Substitutions in a nanobody against a TIGR02594 family protein

The target was a TIGR02594 family protein from Hyphomicrobiales.

Target sequence: MADPVWLREAERHLGTREWPGRRHNPSVVTFFAKAGFAGIRDDETPWCAAFVNAVLANIHLPTTGKLTARSFLNWGKPISSAERGAIAVFRRGLSTWQGHVGFVLEADATHIILLGGNQSNAVTKAGYPRSKLLGLRWPSAS

Starting nanobody, numbered sequentially along the chain: QVQLVESGGGLVQAEGSLRLSCLVSGDYFVNAIMGWYRQAPGKQREFVARIISPSSTKYADSVRGRFTISKDNSKKTLYLQMGSLQPEDTAVYYCRLDAVRDYWGQGTQVTVSS

A model of the two together, with the target as the first chain:
């Protein structure tokens, strides 16, 4: 079956990265603007949620309106299986509020591979342990 | 830009051992999905092993128990420890890194004599 349109939109941004030094990549800054936060003009503010929201906004799906990864725990509908195209939220550090969010590409018994922003300072594919998974979400208005 | 350089291939007798190395230059190594593939003459490239982290590895059935994949983040190097080698393991071995796109090395020849 064909990939969901939001996953195809996300894939268009693979390779977008923070610029070294004091310059800021306009593409990363644009993710904040499309997520509703045009006042953020640097590419060093954490941006995984901004990226996911920008992708959703670009294809006219609802966003969370927030920059926190855990805001996606209330987005769409919950699902139990790590389906390709799902939005997955992961715990980060010891904080009860910090997280990471991205789009599921594939999964095995121990890890989920995400297409996500702010992974190695870029939009990349990276694996995350299921032991830190907080939730899996799918659009409810398709 | 990402470049992958394999080394450690060569001629070895059956039941012997080899360790392949893949040095990565450029970005993405630490969190990238990496693996080894091989291609014998006249055959399609086939999966050998994949690693995400020390707790997340996968192996082709034909090499399980004989080969061990690992990586050293500080040296930006992926390894394949090959033991109990057999003539059917003869192939060109390729390193793969999957991050922003698929990156492949040029390959290193492994030849196992009987």
């Amino acid at each position: 079956m064909a990939d969901p349109v939001w996953l195809r939109e996300a894939e268009r941004h693979l390779g977008t990265r923070e610029w070294p030094g004091r310059r800021h990549n306009p593409s990363v800054v644009t993710f904040f603007a499309k997520a509703g936060f045009a006042g953020i003009r640097d590419d060093e503010t954490p941006w995984c949620a901004a990226f996911v929201n920008a992708v959703l906004a670009n294809i006219h799906l609802p966003t969370t309106g927030k920059l926190t990864a855990r805001s996606f725990l209330n987005w769409g509908k919950p699902i139990s299986s790590a389906e390709r195209g799902a939005i997955a939220v992961f715990r980060r550090g010891l904080s009860t509020w910090q997280g990471h969010v991205g789009f599921v590409l594939e999964a095995d018994a121990t890890h989920i591979i995400l297409l996500g922003g702010n992974q190695s300072n870029a939009v990349t594919k990276a694996g995350y342990p299921r032991s830190k998974l907080l939730g899996l979400r799918w659009p409810s208005a398709s | 830009q990402v470049q992958l350089v394999e080394s450690g291939g060569g001629l070895v007798q059956a039941e012997g051992s080899l360790r392949l190395s893949c040095l990565v230059s450029g970005d993405y190594f630490v969190n990238a999905i990496m693996g080894w593939y091989r291609q014998a003459p006249g055959k399609q490239r086939e999966f050998v092993a994949r690693i995400i982290s020390p707790s997340s590895t996968k192996y082709a059935d034909s090499v399980r128990g004989r080969f061990t994949i690992s990586k050293d983040n500080s040296k930006k190097t992926l390894y394949l420890q090959m033991g109990s080698l057999q003539p059917e393991d003869t192939a060109v071995y390729y390193c793969r890194l999957d991050a922003v796109r698929d990156y492949w090395g040029q390959g290193t020849q492994v030849t196992v004599s009987s």

Every structure and binding outcome described here was predicted by computation, and none was measured.

Step 1. A99R replaced a CDR3 alanine whose backbone hydrogen-bonded to that of target K125. There was reason to expect that it made binding neither stronger nor weaker, and the starting design remained the baseline. The arginine kept the backbone bond and added hydrogen bonds to target S120, T124 and K125. Other contacts shifted, and losses such as the salt bridge from binder D27 to target R17 may have offset the gains.

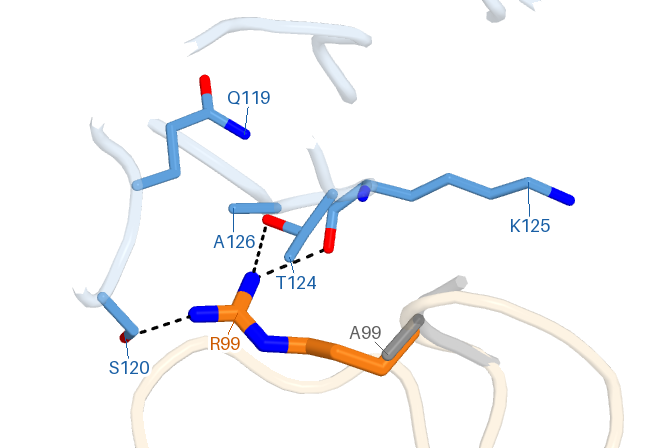
A99R near target S120, T124 and K125, with the old side chain gray, the new one orange and target residues blue. Dashes in these pictures mark polar contacts in a single prediction; the text goes by what most predictions agree on, which may be fewer bonds.

Step 2. S53P replaced a CDR2 serine that hydrogen-bonded to target H111. Its predicted effect on binding was detrimental, and the serine stayed. The variant could not be placed reliably on the target. Proline has neither a hydroxyl nor a backbone NH and restricts the backbone, so it may have removed the bond or distorted the loop.

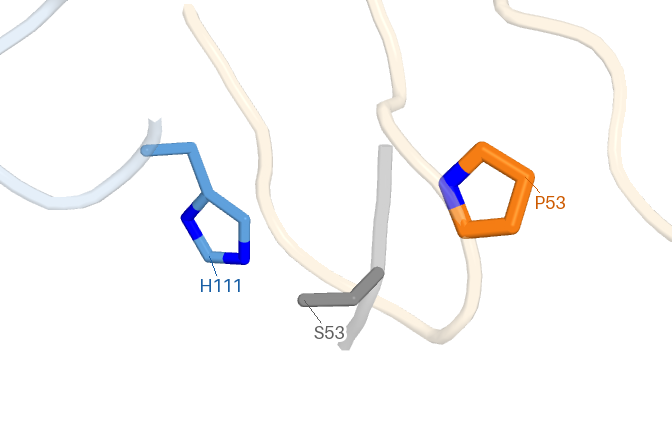
S53P beside target H111.

Step 3. S56Y changed another CDR2 serine, which both hydrogen-bonded to target H111 and rested against it. With S56Y applied, binding was predicted to be reduced, and the baseline stood. The new contacts were uncertain, but a large aromatic ring may have fitted poorly where a small polar group had been.

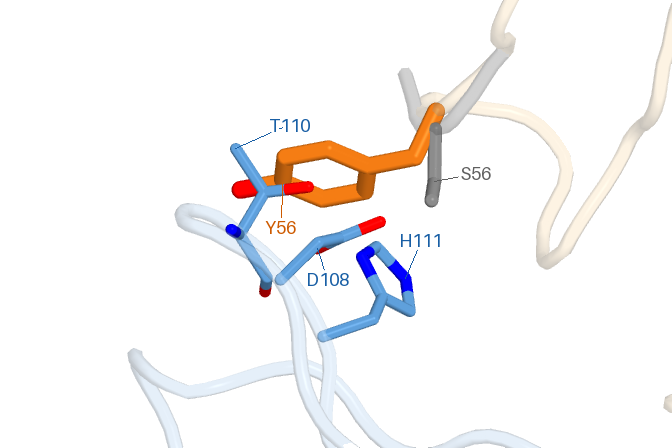
S56Y laid onto the earlier design's pose, near target D108, T110 and H111.

Step 4. Y28Q replaced a CDR1 tyrosine that lay against target T124, a strand residue. Introduced into this binder, it was a predicted setback for binding and was dropped. No dependable arrangement of the complex emerged. Flexible glutamine perhaps could not stand in for the ring, either against the target or in shaping the loop.

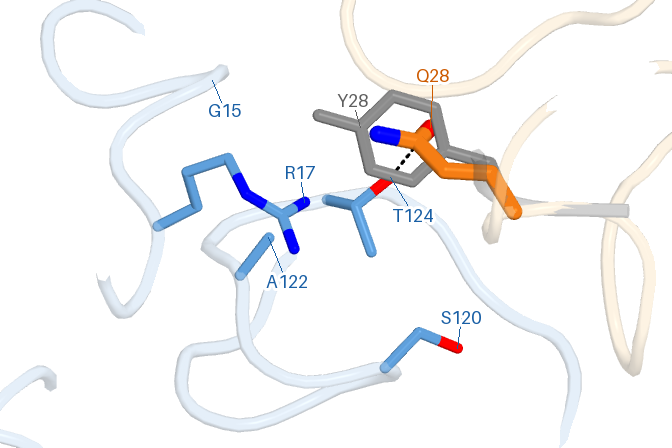
Y28Q with target R17, S120 and T124.

Step 5. V100S replaced a CDR3 valine that touched target loop residues L14 and G15. The V100S form was predicted to grip the target more tightly and became the baseline. Position 100 traded that packing for a hydrogen bond from its backbone to target T124. Binder F29 now met target S120 and A126, and binder N31 paired backbones with target G127. Binder Y28 left target T124, while binder N31 and S56 lost their respective hydrogen bonds to target S120 and H111. The smaller residue probably let the loops settle differently along the target strand.

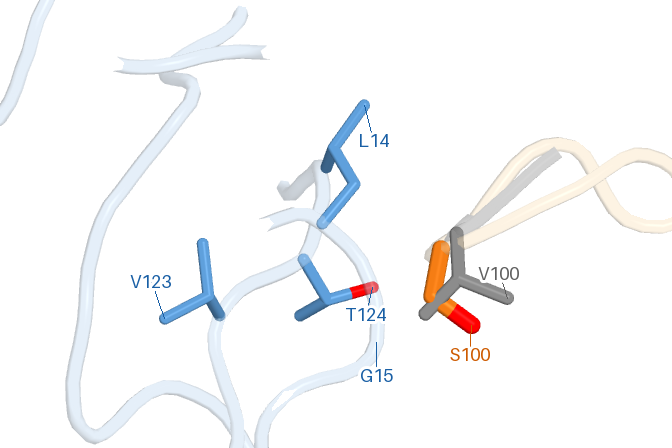
V100S near target L14, G15, V123 and T124.

Step 6. S56I altered the CDR2 serine that now hydrogen-bonded to target D108 while still resting on H111. There was reason to expect that it made binding much weaker, so it was not kept. The model gave no trustworthy contacts. Isoleucine has no hydroxyl to offer the carboxylate, and its branched bulk may also have crowded the site.

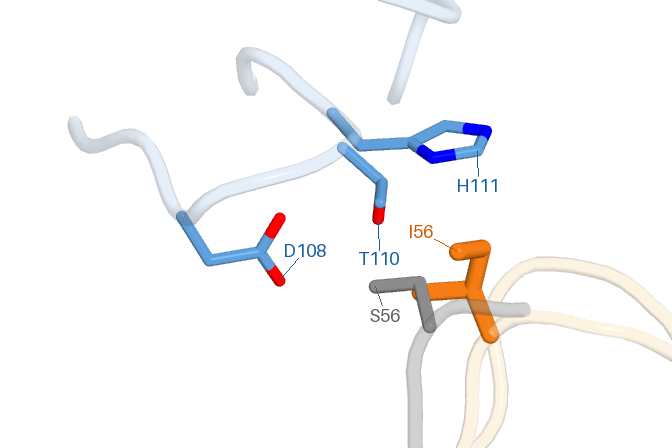
S56I near target D108, T110 and H111.

Step 7. S56D put an acid in place of the same serine, beside target D108 and H111. Its computed effect on binding was strongly detrimental, leaving the baseline unchanged. The binder's position was unresolved, but repulsion was a plausible cause, since a hydrogen-bond donor next to target D108 had become a second negative charge.

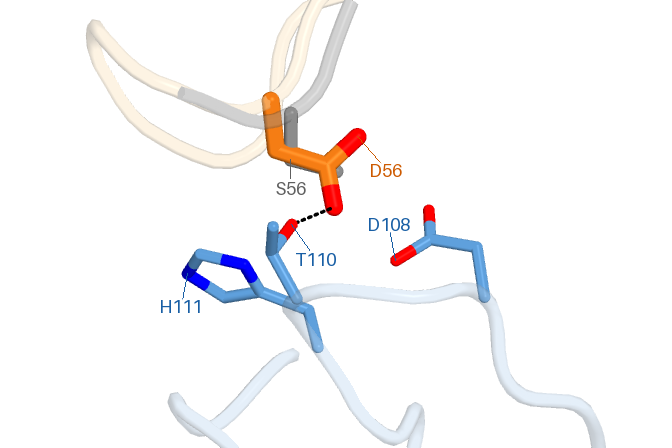
S56D with target D108, T110 and H111.

Step 8. D98K replaced the CDR3 aspartate that formed a salt bridge with target K125. With D98K applied, modelled binding was greatly reduced, and the aspartate was retained. Although no reliable complex was obtained, the charge reversal presumably turned an attraction into repulsion between two lysines.

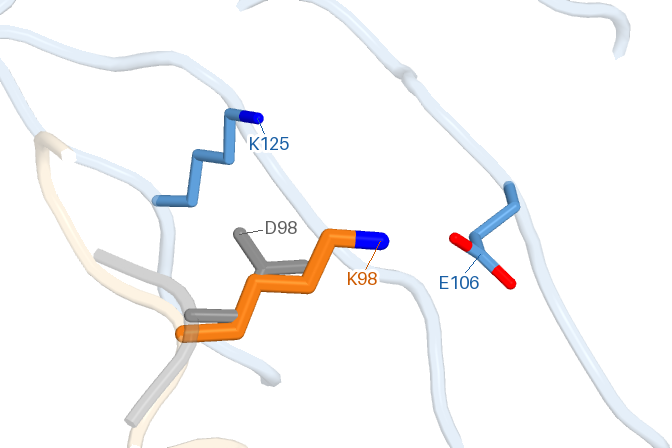
D98K near target E106 and K125.

Step 9. S100F changed the CDR3 serine whose backbone bonded to target T124. Introduced into the baseline, it was a predicted setback for binding and was set aside. Phenylalanine lay against target L14 and G15, as valine had, and the bond to T124 disappeared. Binder N31 gained contact with target A126 but lost some with G127, and binder F29 left A126. Both hydrophobic residues at position 100 thus seemed to reach the target loop at the expense of a better fit along the strand.

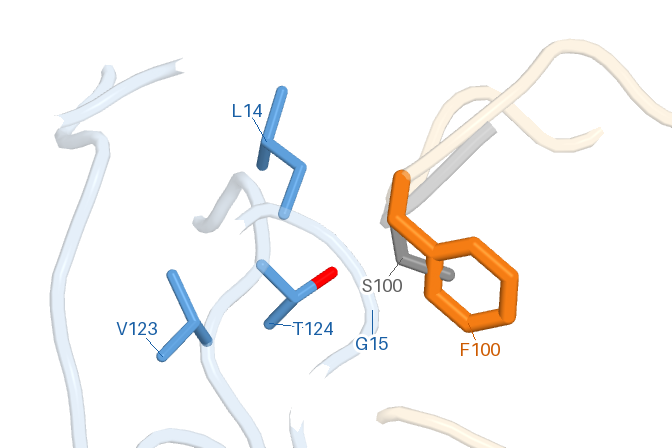
S100F near target L14, G15 and T124.

Step 10. S53T added a methyl group to the CDR2 serine that hydrogen-bonded to target H111. The S53T form was expected to grip the target less tightly and was not carried forward. Threonine kept the bond and also pressed against the histidine, so the contacts did not explain the result.

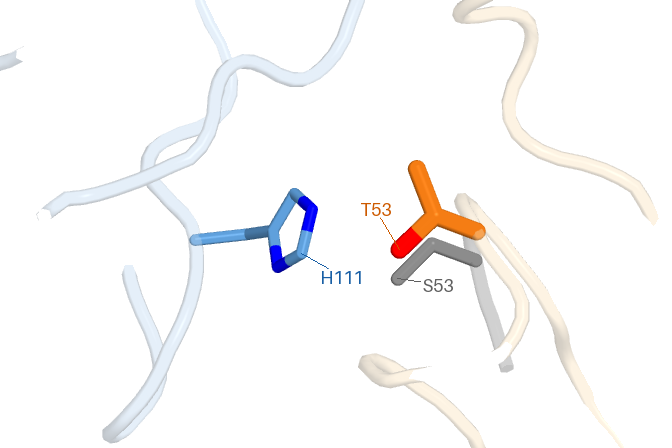
S53T beside target H111.

Step 11. F29Y added a hydroxyl to the CDR1 ring lying against target Q119, S120 and A126. There was reason to expect that it made binding much stronger, and the baseline became F29Y/V100S. Tyrosine covered target S120, T124 and A126 and hydrogen-bonded to T124 and the backbone of K125, while binder N31 lost its packing on target G127. The hydroxyl probably anchored the ring to polar groups on the strand while preserving aromatic packing.

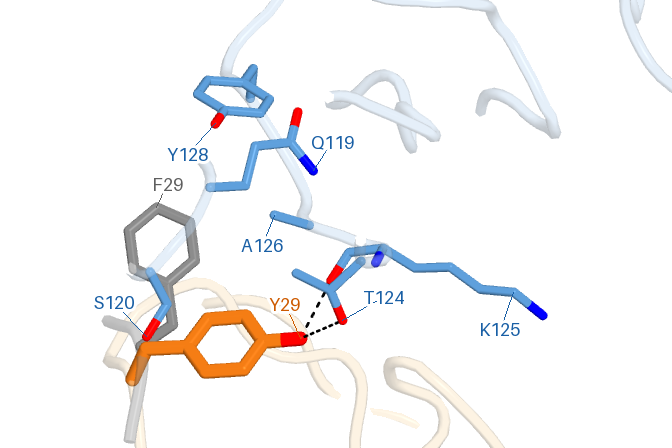
F29Y among target Q119, S120, T124, K125 and A126.

Step 12. D98W replaced the CDR3 aspartate that both touched target K125 and paired with its charge. The predicted effect on binding was strongly detrimental, and the baseline held. Where this variant sat remained uncertain. Tryptophan, like lysine, could not form the salt bridge, which suggested that losing the negative charge was costly even without reversing it.

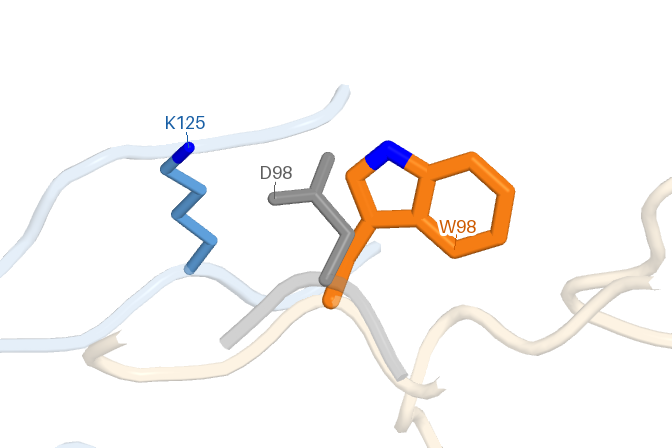
D98W beside target K125.

Step 13. A99D changed the CDR3 alanine, which by now only grazed target L14, T124 and K125. With A99D applied, predicted binding was sharply reduced, so alanine stayed. Aspartate hydrogen-bonded to target T124, but binder Y29 lost its packing on T124 and A126, and binder R50 lost its salt bridge to target D108. The carboxylate may have disturbed the seating of Y29, costing more than the new bond supplied.

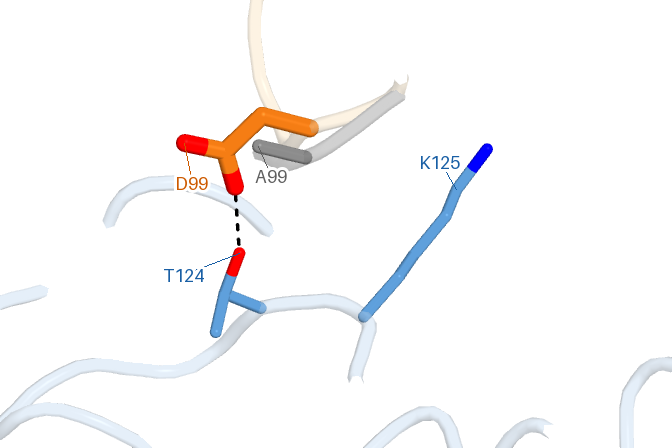
A99D near target T124 and K125.

Step 14. Y29W enlarged the CDR1 ring that covered target S120, T124 and A126 and bonded to T124 and the K125 backbone. In this binder it was a computed setback for binding, and tyrosine was kept. Tryptophan preserved the other contacts but lacked the hydrogen bond to target T124 and the packing on A126. The larger ring apparently matched this surface less well.

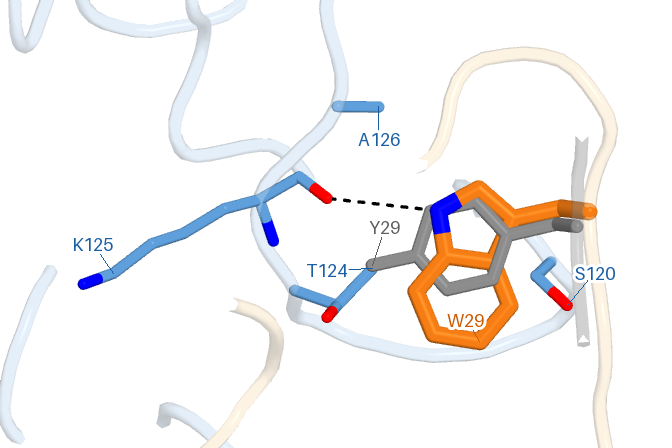
Y29W with target S120, T124, K125 and A126.

Step 15. M34L replaced a CDR1 methionine that had no persistent contact with the target. The M34L form was predicted to grip more tightly, making F29Y/M34L/V100S the baseline. Leucine made no lasting contact either, so the interface offered no explanation. This position usually faces the nanobody core, where leucine might have helped to support the loop.

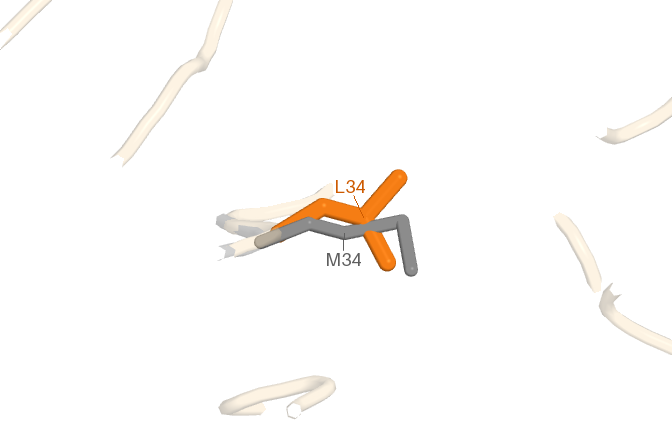
M34L, with no target residue close enough to be drawn.

Step 16. Y29K put a flexible, charged chain in place of the CDR1 tyrosine that engaged target S120, T124, K125 and A126. There was reason to expect that it made binding weaker, and it was discarded. Lysine touched only target S120, and binder S53 lost its hydrogen bond to target H111. The likely cost was the loss of both the ring's broad packing and the hydroxyl's bonds.

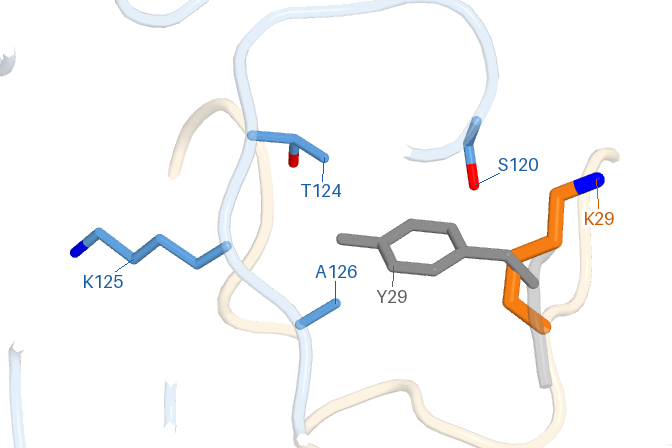
Y29K with target S120, T124, K125 and A126.

Step 17. N31L replaced a CDR1 asparagine that hydrogen-bonded to the backbone of target G127 through both its main chain and its side chain. The modelled effect on binding was strongly detrimental, and asparagine remained. Leucine kept the main-chain bond and lay against target A126 and Y128, but the side-chain bond vanished, as did the packing of binder D98 on target K125. Hydrophobic contact seemingly could not compensate for depriving a backbone group of its polar partner.

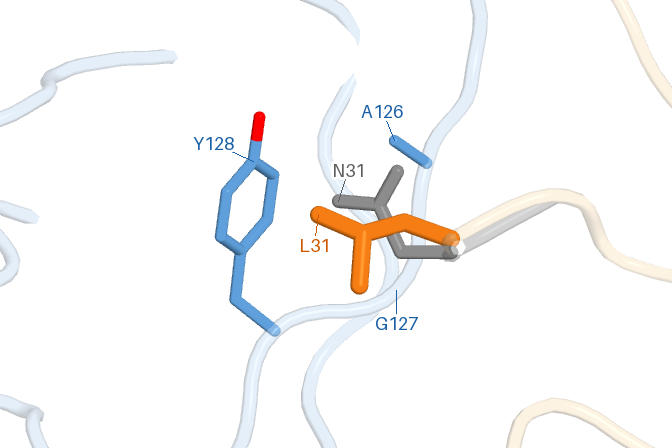
N31L near target A126, G127 and Y128.

Step 18. S56H replaced the CDR2 serine that bonded to target D108 and rested on H111. With S56H applied, binding was predicted to be reduced, and the baseline was unchanged. Histidine kept both interactions and added packing on target D108. However, binder R50 lost its salt bridge to D108, and the backbone of binder S55 lost its bond to target T110. The ring may have displaced these neighbors, consistent with every larger residue tried here faring worse than serine.

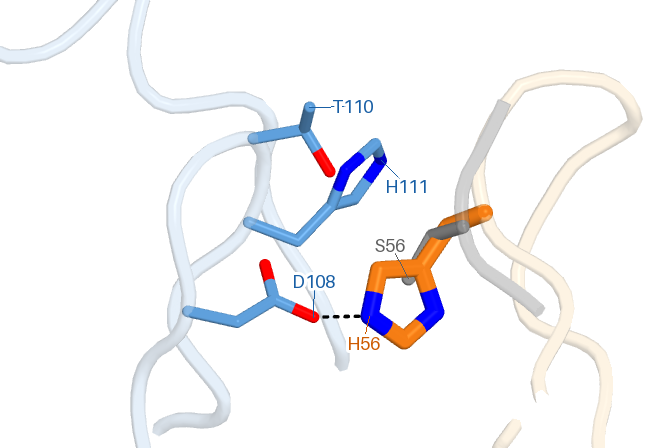
S56H near target D108, T110 and H111.

The best design overall was F29Y/M34L/V100S, which had a confidently modelled interface and was predicted to bind far better than the starting nanobody.

Final sequence: QVQLVESGGGLVQAEGSLRLSCLVSGDYYVNAILGWYRQAPGKQREFVARIISPSSTKYADSVRGRFTISKDNSKKTLYLQMGSLQPEDTAVYYCRLDASRDYWGQGTQVTVSS

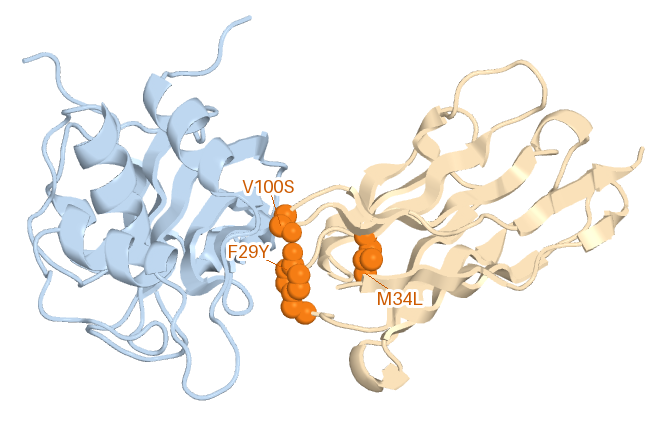
The whole final complex, with the target pale blue, the binder pale orange and the side chains changed by F29Y/M34L/V100S as orange spheres.

Taken together, the predictions favored a binder that hydrogen-bonded along the target strand from T124 to G127. On the binder, this meant tyrosine at 29 for its ring and hydroxyl, asparagine at 31 for its amide, a negative charge at 98 facing target K125, and a small serine at 100. Leucine was preferred to methionine at 34, probably for indirect reasons. Beside target D108 and H111, the predictions favored small, polar serines at binder positions 53 and 56.

Other binder residues contributed to the modelled interface but were never varied. I33 and I52 supplied hydrophobic packing around target I113, R50 paired with target E106 and D108, and binder D27 paired with target R17.

The predictions argued against larger or acidic residues at binder position 56, proline or threonine at 53, glutamine at 28, tryptophan or lysine at 29, leucine at 31, aspartate at 99, hydrophobic side chains at 100 and loss of the acid at 98. They generally favored preserving the existing hydrogen bonds and salt bridges over adding bulk to gain contact.